# Refining a minibinder against a Fis family regulator

The starting design is a helical, 63-residue minibinder that rests its second and third helices against a Fis family transcriptional regulator from Burkholderiaceae.

Target: MPKSKPSKPIRSVAKAARHKKVLYLPLDRDSVAQVALQARMALEVARACRGDAPALRCLAQAVALTGLIAAAGHGEIEEETLCAAEAAFSGVLASGSLSGWGLDARELAAATDVINEHDRQLRETRLDVVVRAFEQIERRLGPGLTLAELFALRDKRASRK

Starting design: MELFKKLEKAMKEDDDEEAAELFEELMAEAYANPEKYPIDSPEAKIFEKGWNRFYLYILRKKR

The two are predicted to dock like this:
């Protein structure tokens, strides 16, 4: 008879319960559109660029966040597609190329699929799931997180029980 | 680099709304001039922090 006891996040009064209700809803449509615009602009910068893309690091964070939300049980993207996008960004940084970097058509398609999935996740996933995923990234940015470390975050989460 | 300095200042002062607006303006500039800033430049690092602050602002807005 498995009796998994849910974590009690807060033992405070009714105010904490009302905060939980807000966290159980997805982001509002305007907020989703605001993020989606920036993510798609970053994708287009990466498409046009040959290694001089400040947006590349932003896009990598979006891909990592998509993977973390998927690992939390809210993904509709194939693992193979997610891995292809992560490998594309890791390969660019391993080459160290400011003069020769570029995603090929297949890599760009994988990145596009992940960004489409991220948009769907934001429209459909409870805010608390998104916030927890984002906090895993935010906690690590200050120490100089590599792309390999960034993308490995979901593996540690997936192994937790 | 006037926009990057403004963004860095807004983030240092914790002016989240201003930082989000400046980040959006910088993304539009990057979209128009994608070869302007190297990926490992100080500007690219400020841009990455700007994305993080922008995302945090969106997640924390009152609803």

The binder's helix 2 lies along target Gln38, Met41 and Val45, and the following loop passes target Pro54. Helix 3 runs from target Arg57 toward Val35 and Phe134.

Every structure and binding outcome here is computed, with no experiment behind it. Each variant mutates the working design, meaning the best binder so far.

## 1. R63M

The binder's terminal Arg63 forms a salt bridge with target Asp28. With R63M, the binder is predicted to bind about as before. Met63 meets target Leu23 and Val131, and its backbone hydrogen-bonds to His19, perhaps offsetting the lost charge pair. The starting design stays.

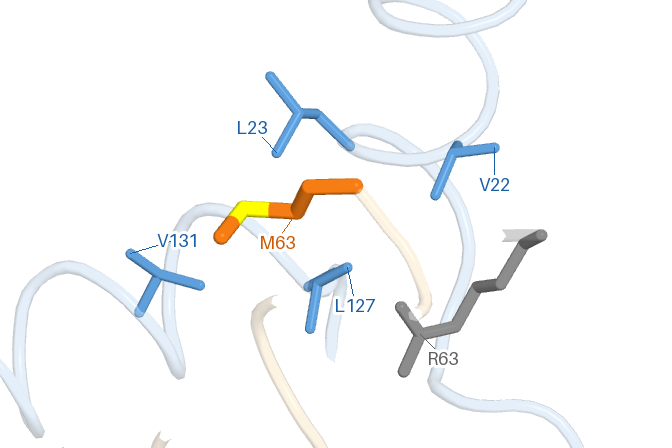
R63M near target Leu23 and Val131, with the old binder overlaid on the new pose (old side chain gray, new orange, target residues blue). The close-ups each come from a single predicted structure, whose polar contacts are dashed; the text goes by what most predictions agree on, which may be fewer bonds.

## 2. E48K/W51V/N52L

In helix 3, Glu48 pairs with target Arg57, Trp51 contacts target Cys58 and Gln61, and Asn52 touches target Phe134 and Leu141. Compared with the working design, E48K/W51V/N52L is predicted to reduce affinity sharply. The binder docks differently, with Lys48 at target Val22 and Val51 near target Leu27. Reversing a charge while removing a large ring plausibly undermines the original pose. The variant is dropped.

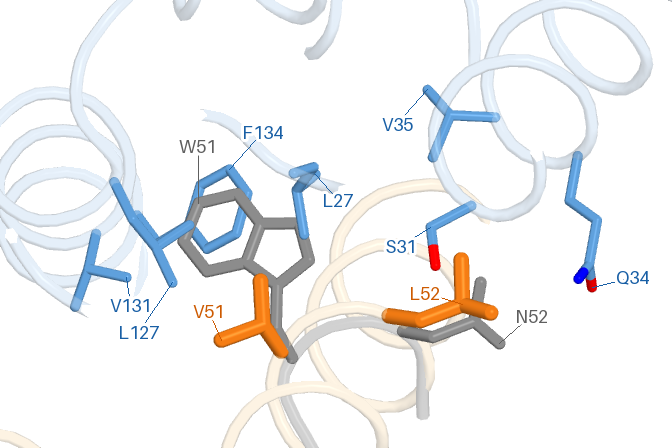
W51V and N52L near target Leu27, Gln34 and Phe134, with the old binder overlaid on the new pose.

## 3. E24Q

Glu24, in helix 2, hydrogen-bonds to target Gln34 and touches Gln38. Against the working design, the E24Q variant ties on predicted affinity. Gln24 keeps only the contact with target Gln38, suggesting that the charge and hydrogen bond are dispensable. Glu24 stays.

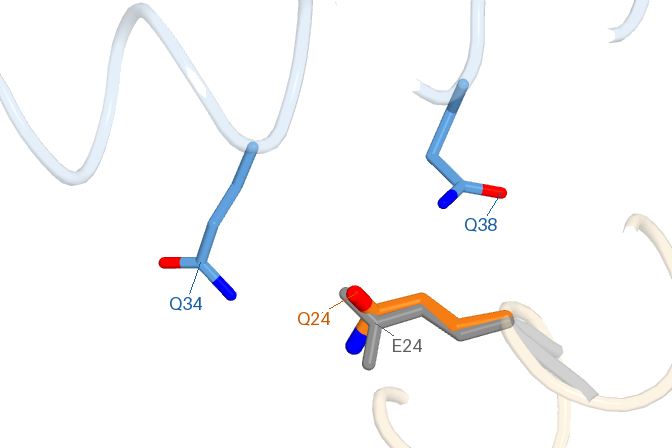
E24Q beside target Gln34 and Gln38.

## 4. P38H/A44L/N52H/Y55F

Loop residue Pro38 grazes target Asp52. In helix 3, Ala44 touches target Pro54, Asn52 meets target Phe134, and Tyr55 hydrogen-bonds to target His118. The binder bearing P38H/A44L/N52H/Y55F is predicted to underperform the working design. Leu44 adds contact with target Arg57, His52 with Glu138, and Phe55 with Leu122 and Val130, although its hydrogen bond is gone. These contacts do not single out a cause, and the set is discarded.

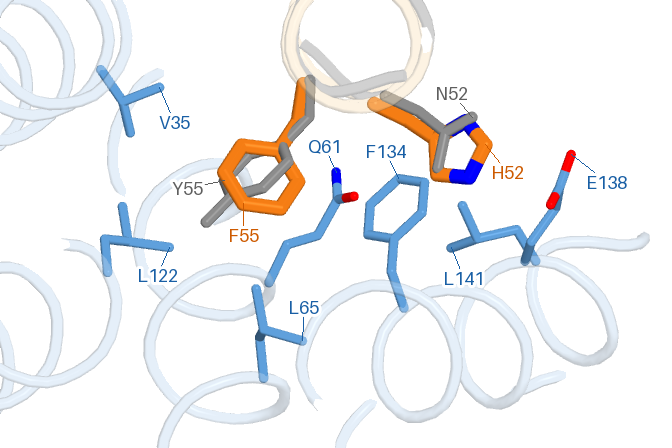
Y55F and N52H among target Leu65, Phe134 and Glu138.

## 5. E24H/Y31F/F54M

Binder Glu24 bonds to target Gln34, Tyr31 lies against target Met41, Glu44 and Val45, and Phe54 covers target Gln34, Val35 and Gln38. With E24H/Y31F/F54M, the binder is expected to bind far less readily. His24 and Met54 only skim the target, Phe31 retains just Val45, and binder Lys61 loses its bond to Gln34. Looser packing along both helices may be responsible. None is kept.

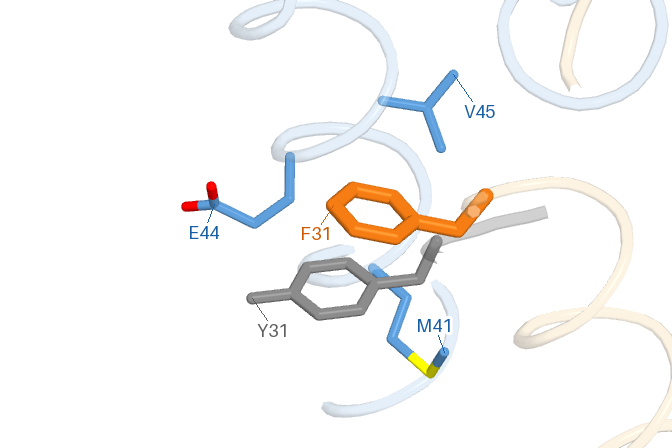
Y31F beside target Met41, Glu44 and Val45.

## 6. N52R

Binder Asn52 sits against target Phe134 and Leu141. N52R is predicted to enhance affinity relative to the working design. Arg52 keeps both contacts and hydrogen-bonds to target Gln61, as does the backbone of binder Glu48. Arginine probably suits this spot because its long stem can lie on nonpolar surface while its tip reaches a polar partner. This variant becomes the working design.

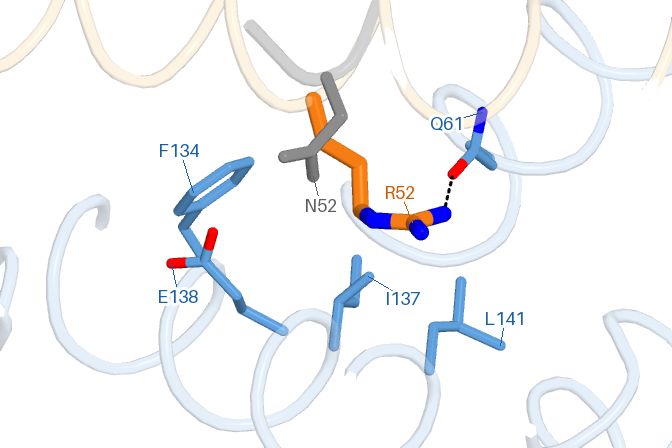
N52R among target Gln61, Phe134 and Leu141.

## 7. A30S/K62N/R63L

Ala30, in helix 2, touches target Val45, while the binder's Lys62 and Arg63 currently have no stable partners. Against the working design, A30S/K62N/R63L wins on predicted affinity. Asn62 hydrogen-bonds to target Ser31 and the Asp28 backbone. Leu63 meets target Leu127 and bonds to His19 through its backbone, whereas Ser30 makes little contact. A better-secured C-terminus is a likely explanation, though no mutation is isolated. All three carry forward.

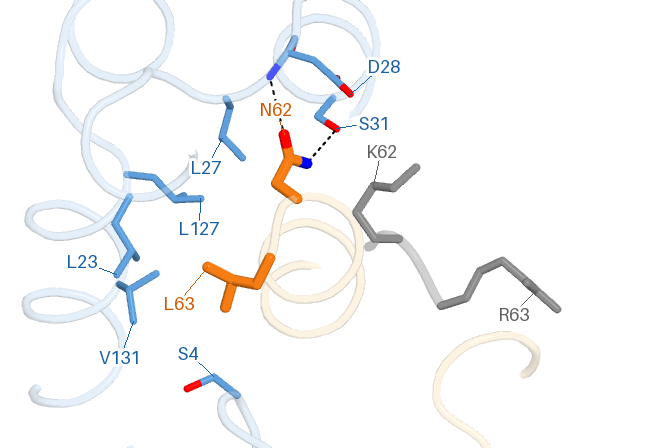
R63L and K62N near target Asp28, Ser31 and Leu127, with the old binder overlaid on the new pose.

## 8. E35G/A44S/F47L/Y55F

Loop residue Glu35 brushes target Asp52, binder Ala44 and Phe47 touch target Pro54, and Tyr55 bonds to target His118. The binder bearing E35G/A44S/F47L/Y55F is predicted to outperform the working design. The Gly35 backbone hydrogen-bonds to target Asp52, Ser44 bonds to Arg57, and Leu47 stays on Pro54. Phe55 nestles among target Val35, Leu65, Leu122, Val130 and Phe134.

The new polar contacts may help. Y55F also appeared in variant 4, with the opposite outcome, so its own contribution is unclear. All four are adopted.

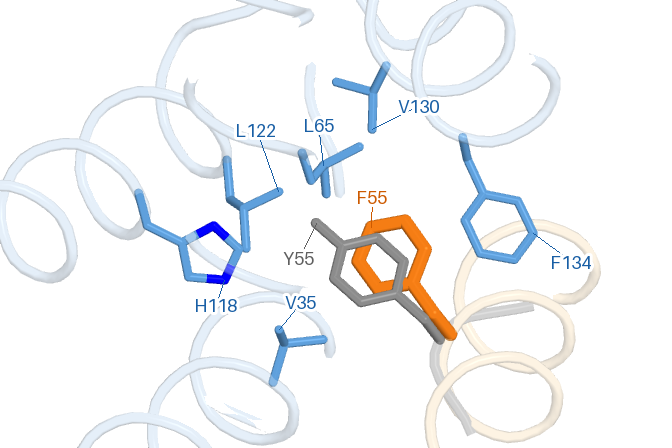
Y55F among target Leu65, His118, Leu122 and Phe134.

## 9. E24D/S44Q/E48D

Binder Glu24 bonds to target Gln34, Ser44 bonds to target Arg57, and Glu48 pairs with that arginine while touching Leu147. With E24D/S44Q/E48D, the binder is predicted to bind much less readily. Asp24 switches to target Gln38, and Gln44 trades its bond for contact with Ala53 and Pro54. Asp48 keeps the salt bridge, but helix 2 loses target Cys58. Altered side-chain lengths may unseat the binder. The variant is rejected.

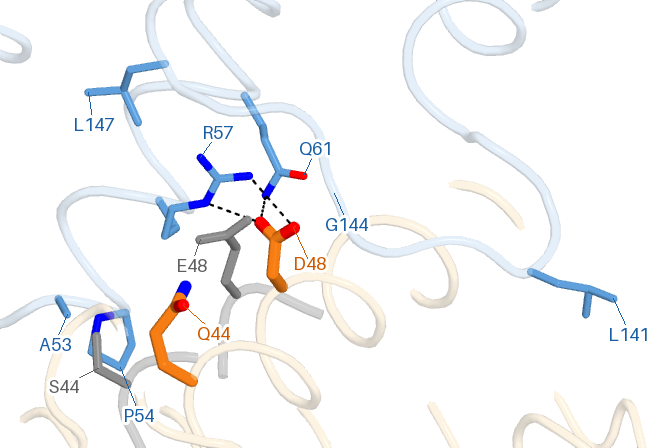
E48D and S44Q near target Pro54, Arg57 and Gln61.

## 10. S44I/F54D/F55I/K61H

Along helix 3, Ser44 and Lys61 bond to target Arg57 and Gln34 respectively, while Phe54 and Phe55 both contact target Val35. Compared with the working design, S44I/F54D/F55I/K61H is expected to reduce affinity severely. No reliable placement emerges, so new contacts cannot be assigned. Losing both rings and putting a charge beside nonpolar surface could be to blame. The working design stands.

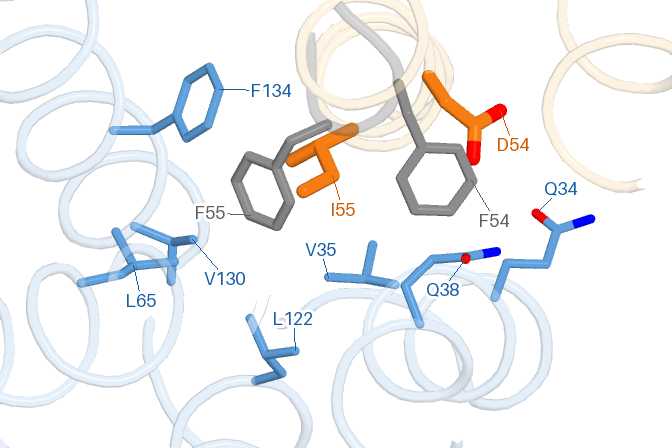
F55I and F54D with target Val35, Leu65 and Phe134.

## 11. S44W

Binder Ser44 hydrogen-bonds to target Arg57. Against the working design, the S44W variant loses heavily on predicted affinity. Trp44 presses against target Ala53 and Pro54, the bond disappears, and binder Phe23 and Met27 leave target Cys58. This single mutation suggests there is too little room for a large ring, a reading consistent with the earlier leucine, glutamine and isoleucine variants. Ser44 stays.

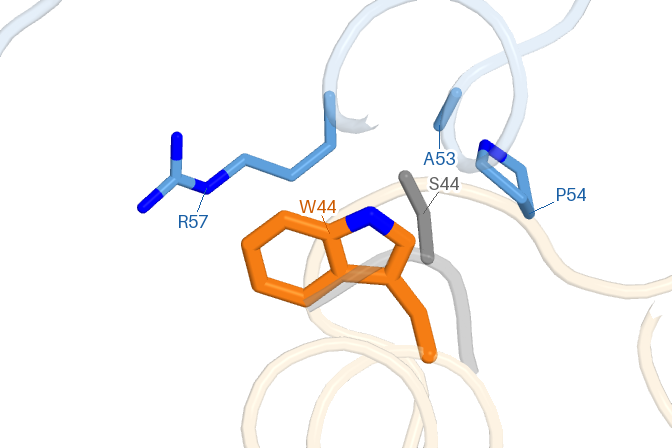
S44W beside target Ala53, Pro54 and Arg57.

## 12. R52Y/L59R/K61T

Binder Arg52 bonds to target Gln61, Leu59 covers target Val131 and Phe134, and Lys61 bonds to target Gln34. The binder bearing R52Y/L59R/K61T is predicted to fall far short of the working design. Tyr52 preserves the bond and Arg59 gains a salt bridge to target Glu135, but Arg59 abandons Phe134 and Thr61 loses Gln34. The new charge pair apparently cannot compensate for the other changes. The set is discarded.

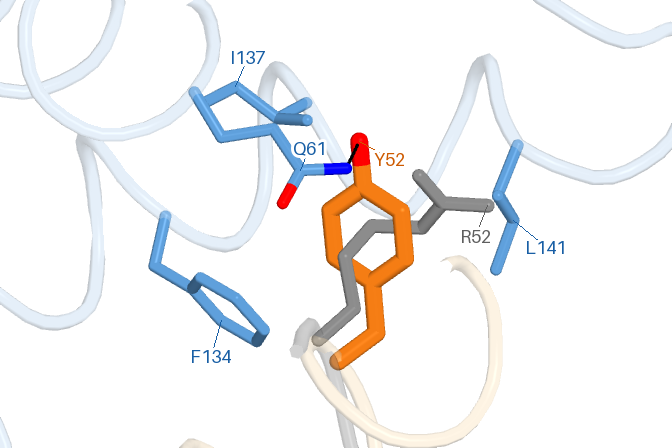
R52Y among target Gln61, Phe134, Ile137 and Leu141.

## 13. I58F

Ile58, late in helix 3, touches target Leu27, Gln34 and Val35. With I58F, the binder is expected to bind much as before. Phe58 exchanges target Leu27 for Ser31 and keeps the others, so the site seems to accommodate extra bulk without rewarding it. Ile58 stays.

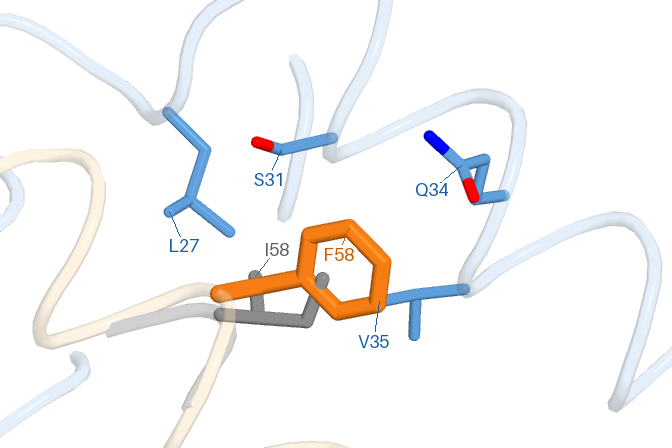
I58F beside target Ser31, Gln34 and Val35.

## 14. F23W/Y31N/S44T

Binder Phe23 contacts target Gln38 and Cys58, Tyr31 bonds to Gln38 and lies along Met41, Ala42 and Val45, and Ser44 bonds to target Arg57. F23W/Y31N/S44T is predicted to roughly preserve the working design's affinity. Trp23 keeps only target Gln38, Asn31 keeps only Val45, and Thr44 meets Ala53 and Pro54. The lost bonds may be individually dispensable, and threonine may be small enough to fit. Nothing is adopted.

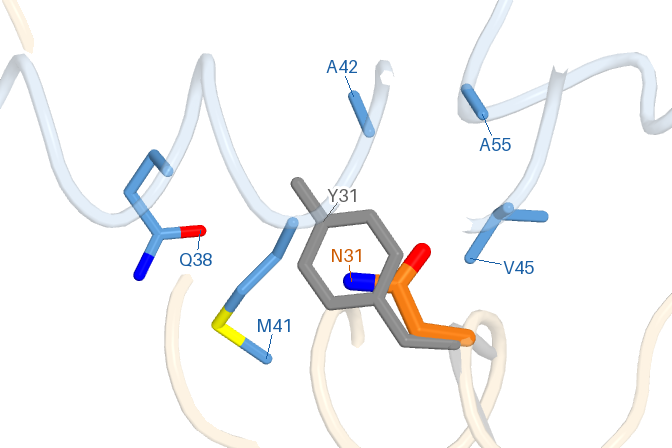
Y31N near target Gln38, Met41 and Val45.

## 15. S30F/W51T/K61T/L63S

Binder Ser30 skims target Asp52 and Pro54, Trp51 contacts target Cys58 and Gln61, Lys61 bonds to target Gln34, and Leu63 touches target Leu127. Against the working design, S30F/W51T/K61T/L63S loses by a wide margin on predicted affinity. Phe30 makes fuller contact, but Thr51 no longer reaches target Gln61, Thr61 has no stable partner, and Ser63 makes only glancing contact. Shrinking Trp51 is a suspect, as in variant 2, though it is never tested alone. The variant is dropped.

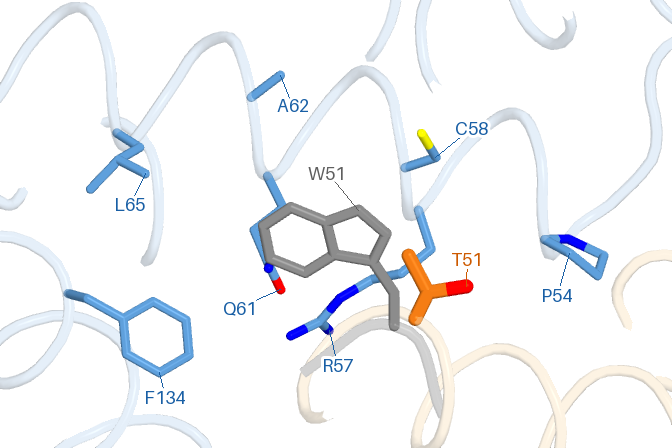
W51T near target Arg57, Cys58 and Gln61.

## 16. I58A

Binder Ile58 rests against target Leu27, Gln34 and Val35. The binder bearing I58A is predicted to perform about like the working design. Ala58 hardly reaches the target. With phenylalanine also tolerated, this position appears to contribute little. Ile58 stays.

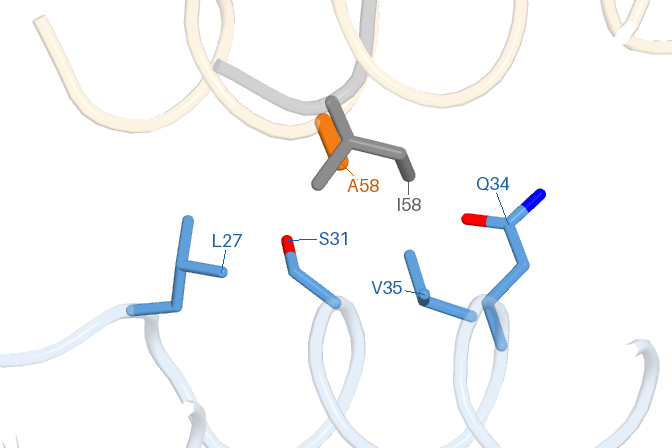
I58A near target Leu27, Ser31 and Val35.

## The final design and what this target favors

The best design is variant 8, carrying A30S/E35G/A44S/F47L/N52R/Y55F/K62N/R63L. Its interface is modelled with confidence, and it is predicted to bind far better than the starting design.

Final design: MELFKKLEKAMKEDDDEEAAELFEELMAESYANPGKYPIDSPESKILEKGWRRFFLYILRKNL

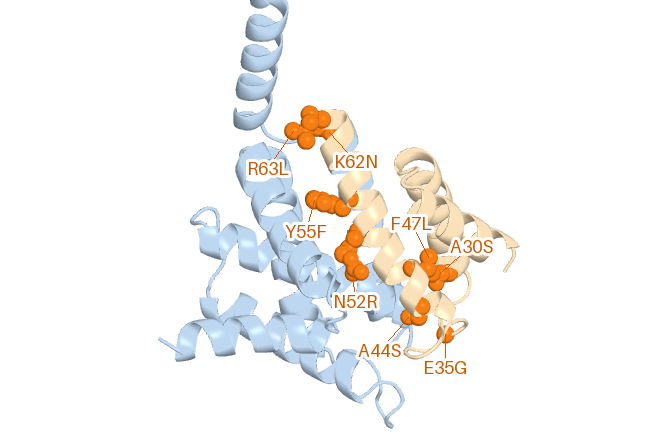
The final complex, with the target pale blue, the binder pale orange and the mutated side chains as orange spheres.

The predictions favor an interface carried by the binder's helix 3. Arginine at position 52, spanning target Gln61 and Phe134, is the only gain isolated by a single mutation. Evidence from combined mutations supports large aromatics at 51, 54 and 55, and leucine at 59, against the surface formed by target Val35, Cys58, Leu65 and Phe134.

Around that core, the models favor binder Glu48 opposite target Arg57, Lys61 reaching target Gln34, and a small residue such as serine at 44. Gly35 in the loop and Asn62 and Leu63 at the C-terminus also belong to favored combinations. Position 58 tolerates both small and large nonpolar side chains.

The clearest thing to avoid is a bulky ring at 44. Variants that shrink the core aromatics, put charge at 54 or 59, or replace Glu48 or Lys61 also fare poorly in the predictions, although each shares the blame with other mutations.